The target is a PaaI family thioesterase from Streptomyces: MLPTQRHPLDDLLGIRYEEVSAGRVLASLLLSPRIHGATGTVHGGVLAALTESAASAGGTLNTGEGEAAVCADTQIHHVRPAVSGTLHVCAVPVHRGFTQQLWSAEVFDDRNRLVSCATVQLLHVARDRAAAPAH

The binder we start from is a nanobody: EVQLVESGGGVVQPGGSLRLSCAASGFTLGFRNAYWYRQAAGIERELIAAILLAVQLIYVDSVKGRFTISRDNSENTMYLQMNSLRAEDTGLYYCATPGVTKDGKPDLYWGQGTLVTVSS

Predicted complex (target, then binder):
Amino acid sequence: MLPTQRHPLDDLLGIRYEEVSAGRVLASLLLSPRIHGATGTVHGGVLAALTESAASAGGTLNTGEGEAAVCADTQIHHVRPAVSGTLHVCAVPVHRGFTQQLWSAEVFDDRNRLVSCATVQLLHVARDRAAAPAH
Amino acid sequence: EVQLVESGGGVVQPGGSLRLSCAASGFTLGFRNAYWYRQAAGIERELIAAILLAVQLIYVDSVKGRFTISRDNSENTMYLQMNSLRAEDTGLYYCATPGVTKDGKPDLYWGQGTLVTVSS
Repeated sequence: MLPTQRHPLDDLLGIRYEEVSAGRVLASLLLSPRIHGATGTVHGGVLAALTESAASAGGTLNTGEGEAAVCADTQIHHVRPAVSGTLHVCAVPVHRGFTQQLWSAEVFDDRNRLVSCATVQLLHVARDRAAAPAH
Repeated sequence: EVQLVESGGGVVQPGGSLRLSCAASGFTLGFRNAYWYRQAAGIERELIAAILLAVQLIYVDSVKGRFTISRDNSENTMYLQMNSLRAEDTGLYYCATPGVTKDGKPDLYWGQGTLVTVSS
């Protein structure tokens, strides 16, 4: 199942979803210089955003009516730099609770080498409590 | 070729024990995250245990204290020690690890599954 609406940050970064389900999320990110950090490799914050987006997309499919899953905490380890090509994410839930979830997300390069791995804690929140627009 | 092969399933009485093996070939299992899933008849596969970040162990409540996941990197093999088995533990047991397939897409690699039957 693929989302019919794209999140603006996903579009800005170029994140593509291969599969989004309650039991796993598969996604990819084409690398370009616009998302590199100071060292000329992909910015670590982009990798954090990628893993959080994947986990939240799948995690929201495990929430009740009128709820979403939002990231409360991310622990991420960057183990290999990446410069070009495509990064690939596999995210799976390792705990699905009534009010929270824990997801594991791993990022690989085109040579099937681990680039980063993350553990993402999600909290269930009511969608209708989003901040009201000013004015 | 990337392959995972489960073994060690069988028929056991309630209260008994089994040790499942997941042998990996075509890649190094190493510091990858690795998972055990279980599928009972008529139910979707569910994750029951994980090794995360090479050292963090996660278990679902239904198996905590009874099952132990471990890995032997010299054998490129992951294990699931199952103790105090119950009838509800009956099902196909799969190991899995994430990666990038030959087609350049992210996916989970799965084994073929090994059947565990707990009956008196």

Every structure and binding outcome here is a computer prediction, with no laboratory measurement behind it. Residues are numbered sequentially along each chain, without an antibody numbering scheme.

Let's look at the site, which is mostly strands. The target offers nonpolar side chains at L26, C90, V92, V94 and F108, charges at E18, R24 and E106, and a polar loop residue, N112. The nanobody meets this surface with all three binding loops, CDR1, CDR2 and CDR3, and with L47 of its framework. We compare each candidate with the current lead, the best design so far.

## Candidate 1: P106→H

We alter the binder by P106→H, and its predicted grip on the target loosens sharply. This CDR3 proline rests against the target's E18, L26 and H88. With histidine, the binder cannot be placed reliably. Perhaps the larger, polar ring fits poorly, or the loop misses proline's restraint on its backbone.

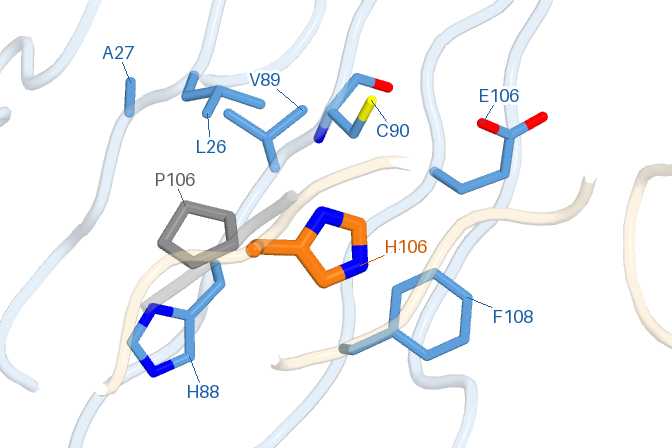
P106→H, with the old side chain in gray, the new in orange, and target residues including L26, H88 and C90 in blue. These views use one predicted model apiece and draw its polar contacts as dashes; the description keeps to bonds found in a majority of the models.

## Candidate 2: K105→E

The likely effect of K105→E is that binding gets much weaker. The lysine, also in CDR3, only grazes the target's E18 and H88, yet no dependable bound structure emerges with glutamate. A reasonable inference is repulsion, since the mutation puts a negative charge near the acidic E18.

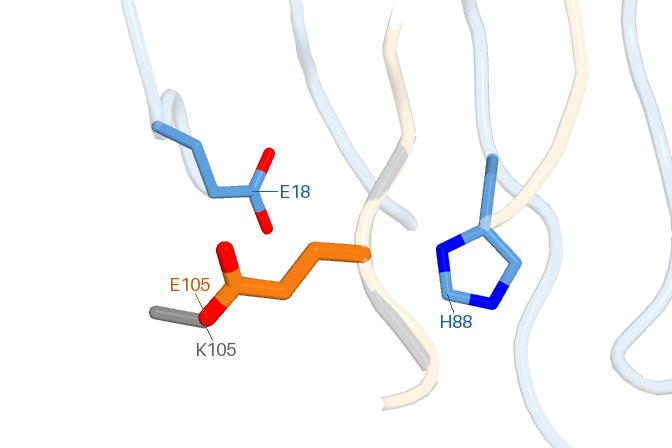
K105→E beside target residues E18 and H88.

## Candidate 3: R32→H + K105→S

All told, the R32→H + K105→S variant is predicted to bind far more weakly. In CDR1, R32 lies against the target's F108 and hydrogen-bonds to both the side chain and backbone of N112. Histidine has less reach, and serine removes the positive charge near the target's E18. The variant's placement is uncertain, and we cannot divide the blame between the mutations.

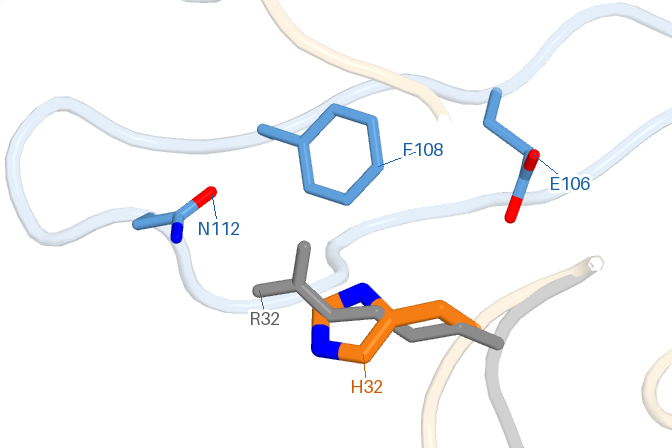
R32→H near target E106, F108 and N112, with the variant laid onto the earlier design's pose.

## Candidate 4: K105→R + L108→Y

With K105→R + L108→Y, predicted affinity improves over the current lead. Where lysine only brushed the target, R105 forms a salt bridge with E18. Further along CDR3, Y108 keeps leucine's contacts with the target's C90 and V92, extends to R24 and L26, and hydrogen-bonds to the backbone of C90 and A91. Tyrosine seems suited to this spot, with a ring to cover nonpolar surface and a hydroxyl for exposed backbone.

Elsewhere, the binder's A54 meets target H77, while its N33 loses a backbone hydrogen bond to target E106. Either mutation or both could account for the gain, and we carry both forward.

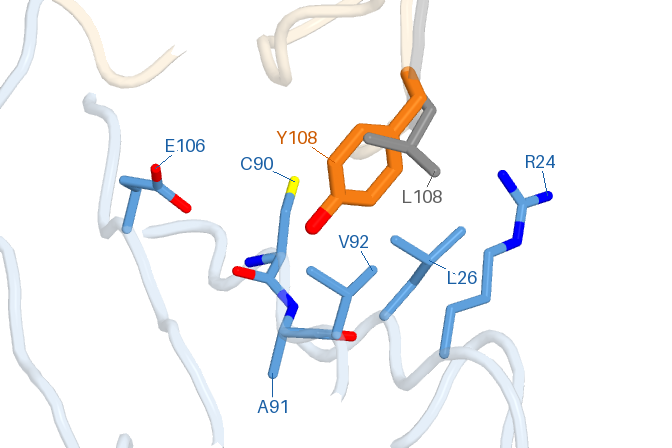
L108→Y among target residues R24, L26, C90, A91 and V92.

## Candidate 5: P106→E

We change the new lead by P106→E, and its modelled hold becomes much looser. Proline's packing against target E18, L26 and H88 gives way to an arrangement too uncertain to read. Glutamate may repel E18, but histidine also fares badly here, so losing the proline is the simpler explanation.

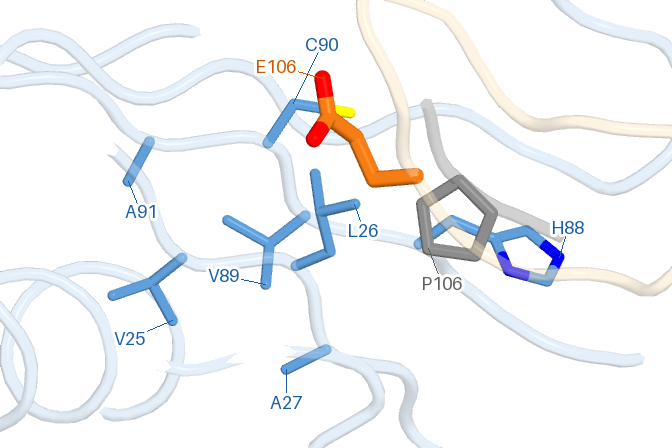
P106→E near target L26, H88 and C90, with the variant superimposed on the earlier design's pose.

## Candidate 6: P98→N

The expected effect of P98→N is much weaker binding. This other CDR3 proline sits against the target's C90, E106 and F108, and with asparagine we get no trustworthy complex. Proline rings often pack well against aromatic rings, and a more flexible, polar residue is probably a poor substitute.

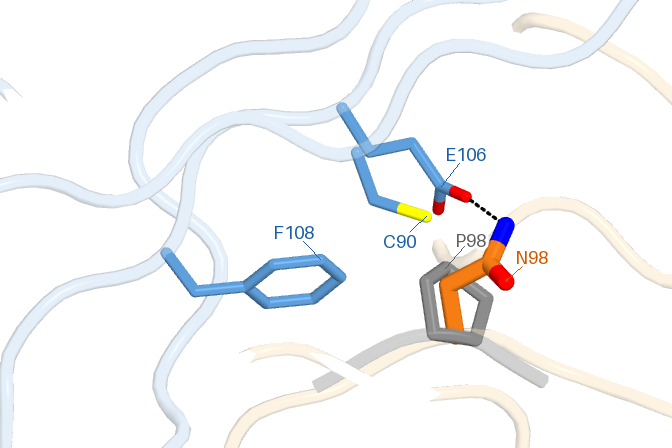
P98→N with target residues C90, E106 and F108.

## Candidate 7: P98→F + G99→A

Overall, the P98→F + G99→A variant is computed to bind far more weakly. Phenylalanine is nonpolar but much bulkier than the proline that fits against target C90 and F108. Alanine adds a methyl group where glycine just skims those residues and N112. The binder finds no convincing position, and either change might distort CDR3.

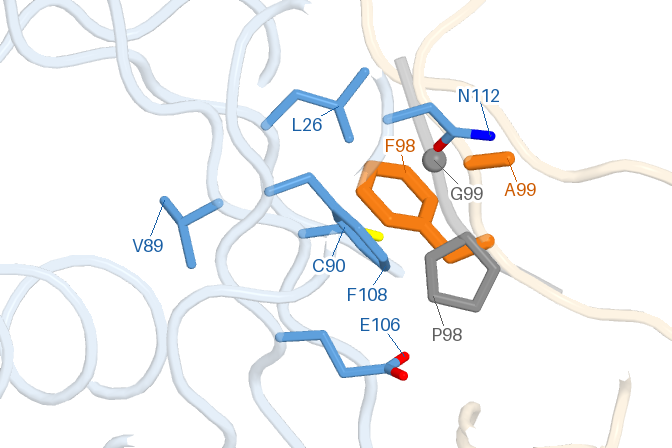
P98→F + G99→A near target L26, C90, E106, F108 and N112.

## Candidate 8: P106→Y + Y108→W

For P106→Y + Y108→W, predicted affinity falls far below the current lead's. The binder shifts on the target. Y106 leaves proline's patch for target C90, V92 and F108, with a hydrogen bond to E106. W108 lies on target V92 and V94, without tyrosine's bonds to the backbone.

The binder's Y35 and Y37 gain contacts with target V94, but its R32 loses the packing against F108 and the bond to N112's backbone, and its N33 lets go of S104. The new contacts apparently do not repay those given up.

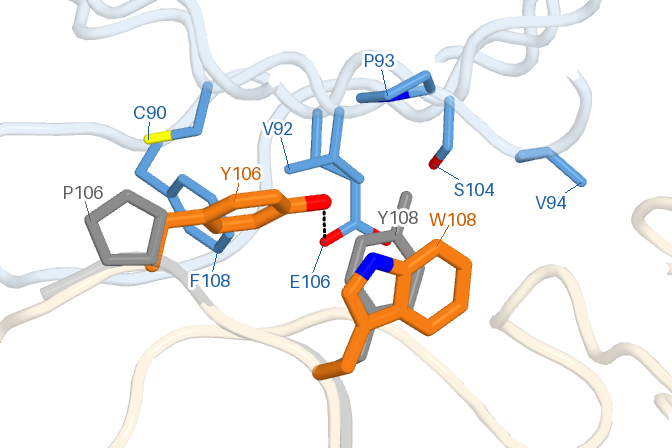
P106→Y + Y108→W near target C90, V92, V94, E106 and F108, with the old binder laid onto the new pose.

## Candidate 9: R32→E

We alter CDR1 by R32→E, and the predicted grip slackens greatly. Arginine both covers target F108 and donates hydrogen bonds to N112, whereas the glutamate variant has no reliable placement. A shorter, negatively charged side chain that cannot donate those bonds is unlikely to do the same job.

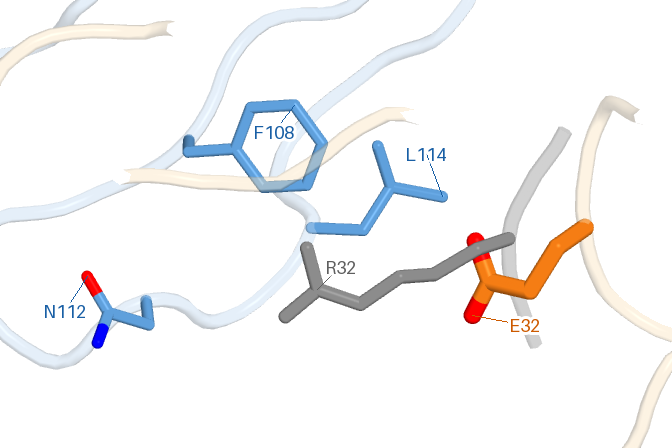
R32→E beside target F108, N112 and L114.

## Candidate 10: R32→F + Y109→K

The likely result of R32→F + Y109→K is that binding weakens a great deal. Phenylalanine could in principle stack on target F108, but its ring cannot replace arginine's bonds to N112. Y109, in CDR3, makes only glancing contact with that same asparagine. The new complex is too uncertain to interpret. Losing R32 is a plausible cause, though the lysine may contribute.

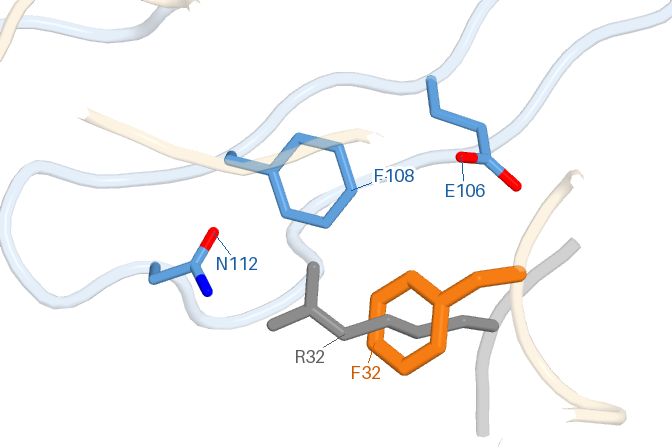
R32→F beside target E106, F108 and N112.

## Candidate 11: N33→R + A54→Y

All told, the N33→R + A54→Y variant is predicted to bind about as well as the current lead. In CDR1, N33 hydrogen-bonds to target S104 and E106. Arginine keeps the S104 bond, touches E106 without bonding to it, and reaches C117, with new hydrogen bonds to T119 and the backbone of A118.

In CDR2, Y54 makes no steady contact, and neighboring L53 takes over alanine's packing against target H77. Gains and losses may cancel, and neither mutation is kept.

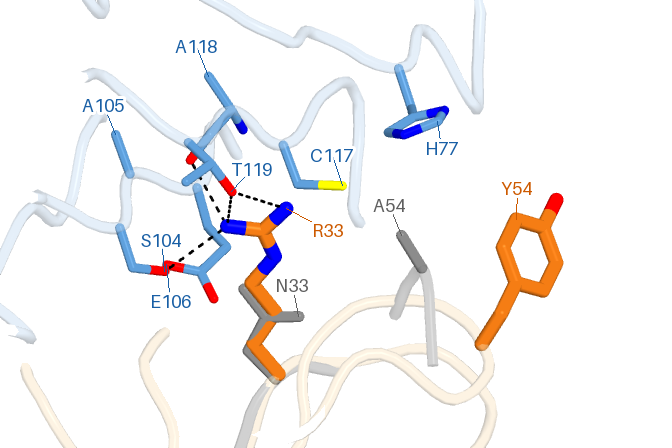
N33→R + A54→Y with target H77, S104, E106, C117, A118 and T119.

## Candidate 12: P98→Q

With P98→Q, computed affinity is diminished versus the current lead. Glutamine still meets target C90 and F108 but loses proline's contact with E106. The binder's N33 and L52 gain contacts, while its A54 leaves target H77 and both R105 and P106 disengage from target E18. This suggests that P98 also helps position the rest of CDR3.

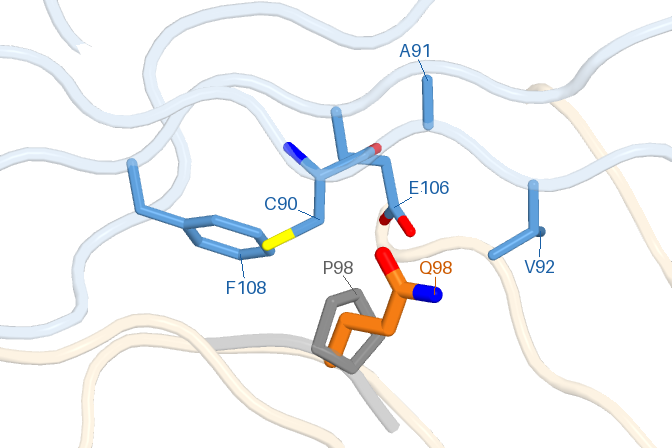
P98→Q near target C90, V92, E106 and F108.

## Candidate 13: N33→S

We alter the binder by N33→S, and its predicted grip tightens. Serine keeps a hydrogen bond to target E106 but gives up asparagine's packing there and its bond to S104. The binder's A54 also leaves target H77.

These losses do not explain the gain. A small hydroxyl may simply pair with the glutamate more comfortably. S33 joins R105 and Y108 in the current lead.

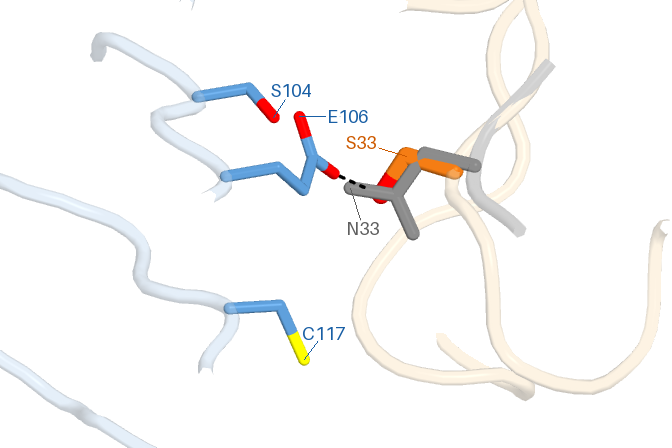
N33→S with target S104, E106 and C117.

## Candidate 14: G99→P

The expected effect of G99→P is that binding gets weaker. Glycine hardly meets the target, while proline presses against its L26 and C90, and the binder shifts. Binder Y35 and Y37 pick up target C90 and G23, respectively, but Y35 loses its bond to S104, and R32 loses its packing against F108 and a bond to N112. Proline may force a loop shape that suits the wider interface less well.

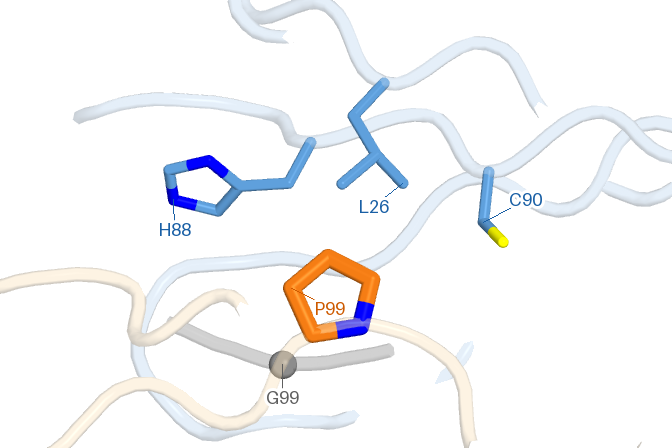
G99→P near target L26, H88 and C90, with the old binder superimposed on the new pose.

## Candidate 15: P106→N

On balance, the P106→N variant is modelled as binding much more weakly. In place of proline's fit against target E18, L26 and H88, we have no credible bound arrangement. Asparagine is neutral and modest in size, which strengthens the inference that proline's own shape and stiffness matter here.

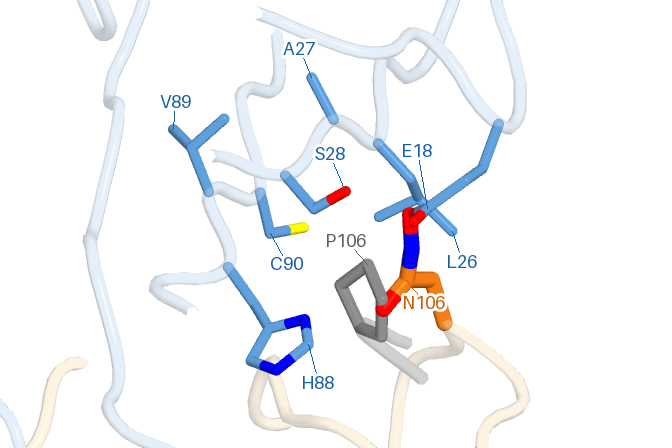
P106→N among target E18, L26, S28, H88 and C90.

## Candidate 16: G99→A

For G99→A, predicted affinity drops steeply from the current lead's. Like glycine, alanine only brushes target C90, F108 and N112, so the contacts offer no explanation. Since proline also does worse here, CDR3 may need a backbone turn that glycine makes most easily.

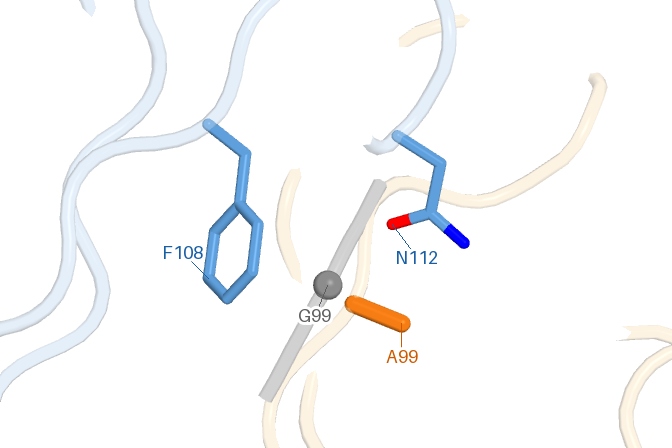
G99→A beside target F108 and N112.

## Candidate 17: A34→I

We change the binder by A34→I, and its computed hold on the target becomes firmer. Neither residue at this CDR1 position makes steady contact with the target, so the effect is presumably indirect. Isoleucine might fill space within the nanobody and steady its neighbors S33 and Y35. We keep the mutation.

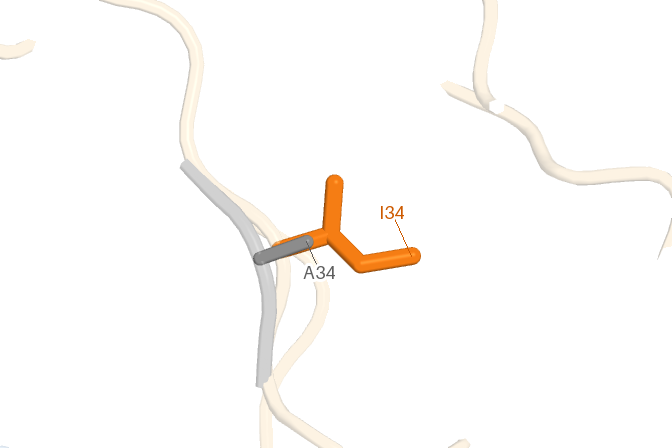
A34→I, with no target residue close enough to be drawn.

## What the target asks of a binder

The best design of the series carries N33→S + A34→I + K105→R + L108→Y and is predicted to bind far more strongly than the start, with a confidently modelled interface.

Here is its sequence: EVQLVESGGGVVQPGGSLRLSCAASGFTLGFRSIYWYRQAAGIERELIAAILLAVQLIYVDSVKGRFTISRDNSENTMYLQMNSLRAEDTGLYYCATPGVTKDGRPDYYWGQGTLVTVSS

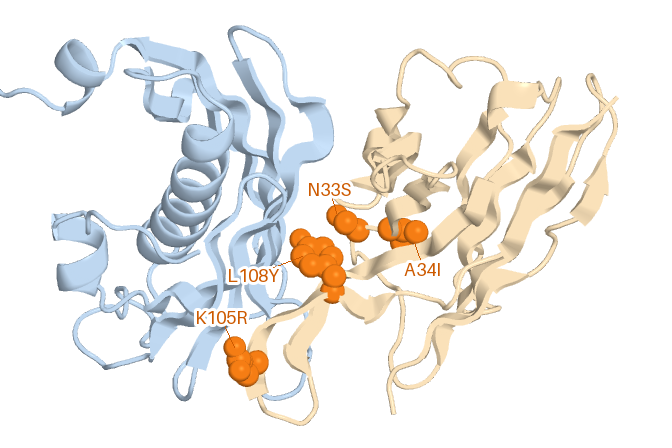
The whole final complex, with the target in pale blue, the binder in pale orange, and side chains that differ from the start as orange spheres.

So what do the predictions favor? In CDR3, they favor compact, rigid prolines: P98 against target C90, E106 and F108, and P106 against E18, L26 and H88. They also prefer, as a pair, a positive R105 facing target E18 and an aromatic Y108 that covers L26, C90 and V92 while bonding to the strand's backbone. In CDR1, they favor a long hydrogen-bond donor, R32, for target F108 and N112, and a small polar S33 for target E106. The binder's flexible G99 and nonpolar I34 appear to help through shape.

Other binder positions contribute contacts but are never varied here. Y35, L47, L52 and L53 cover the target's strands, V100 meets its H88, F108 and N112, and D107 forms a salt bridge with its R24.

The predictions argue against negative charge at binder positions 32, 105 and 106, against replacing R32, G99 or either CDR3 proline, and against mutations that gain local contacts while pulling CDR1 away from its partners.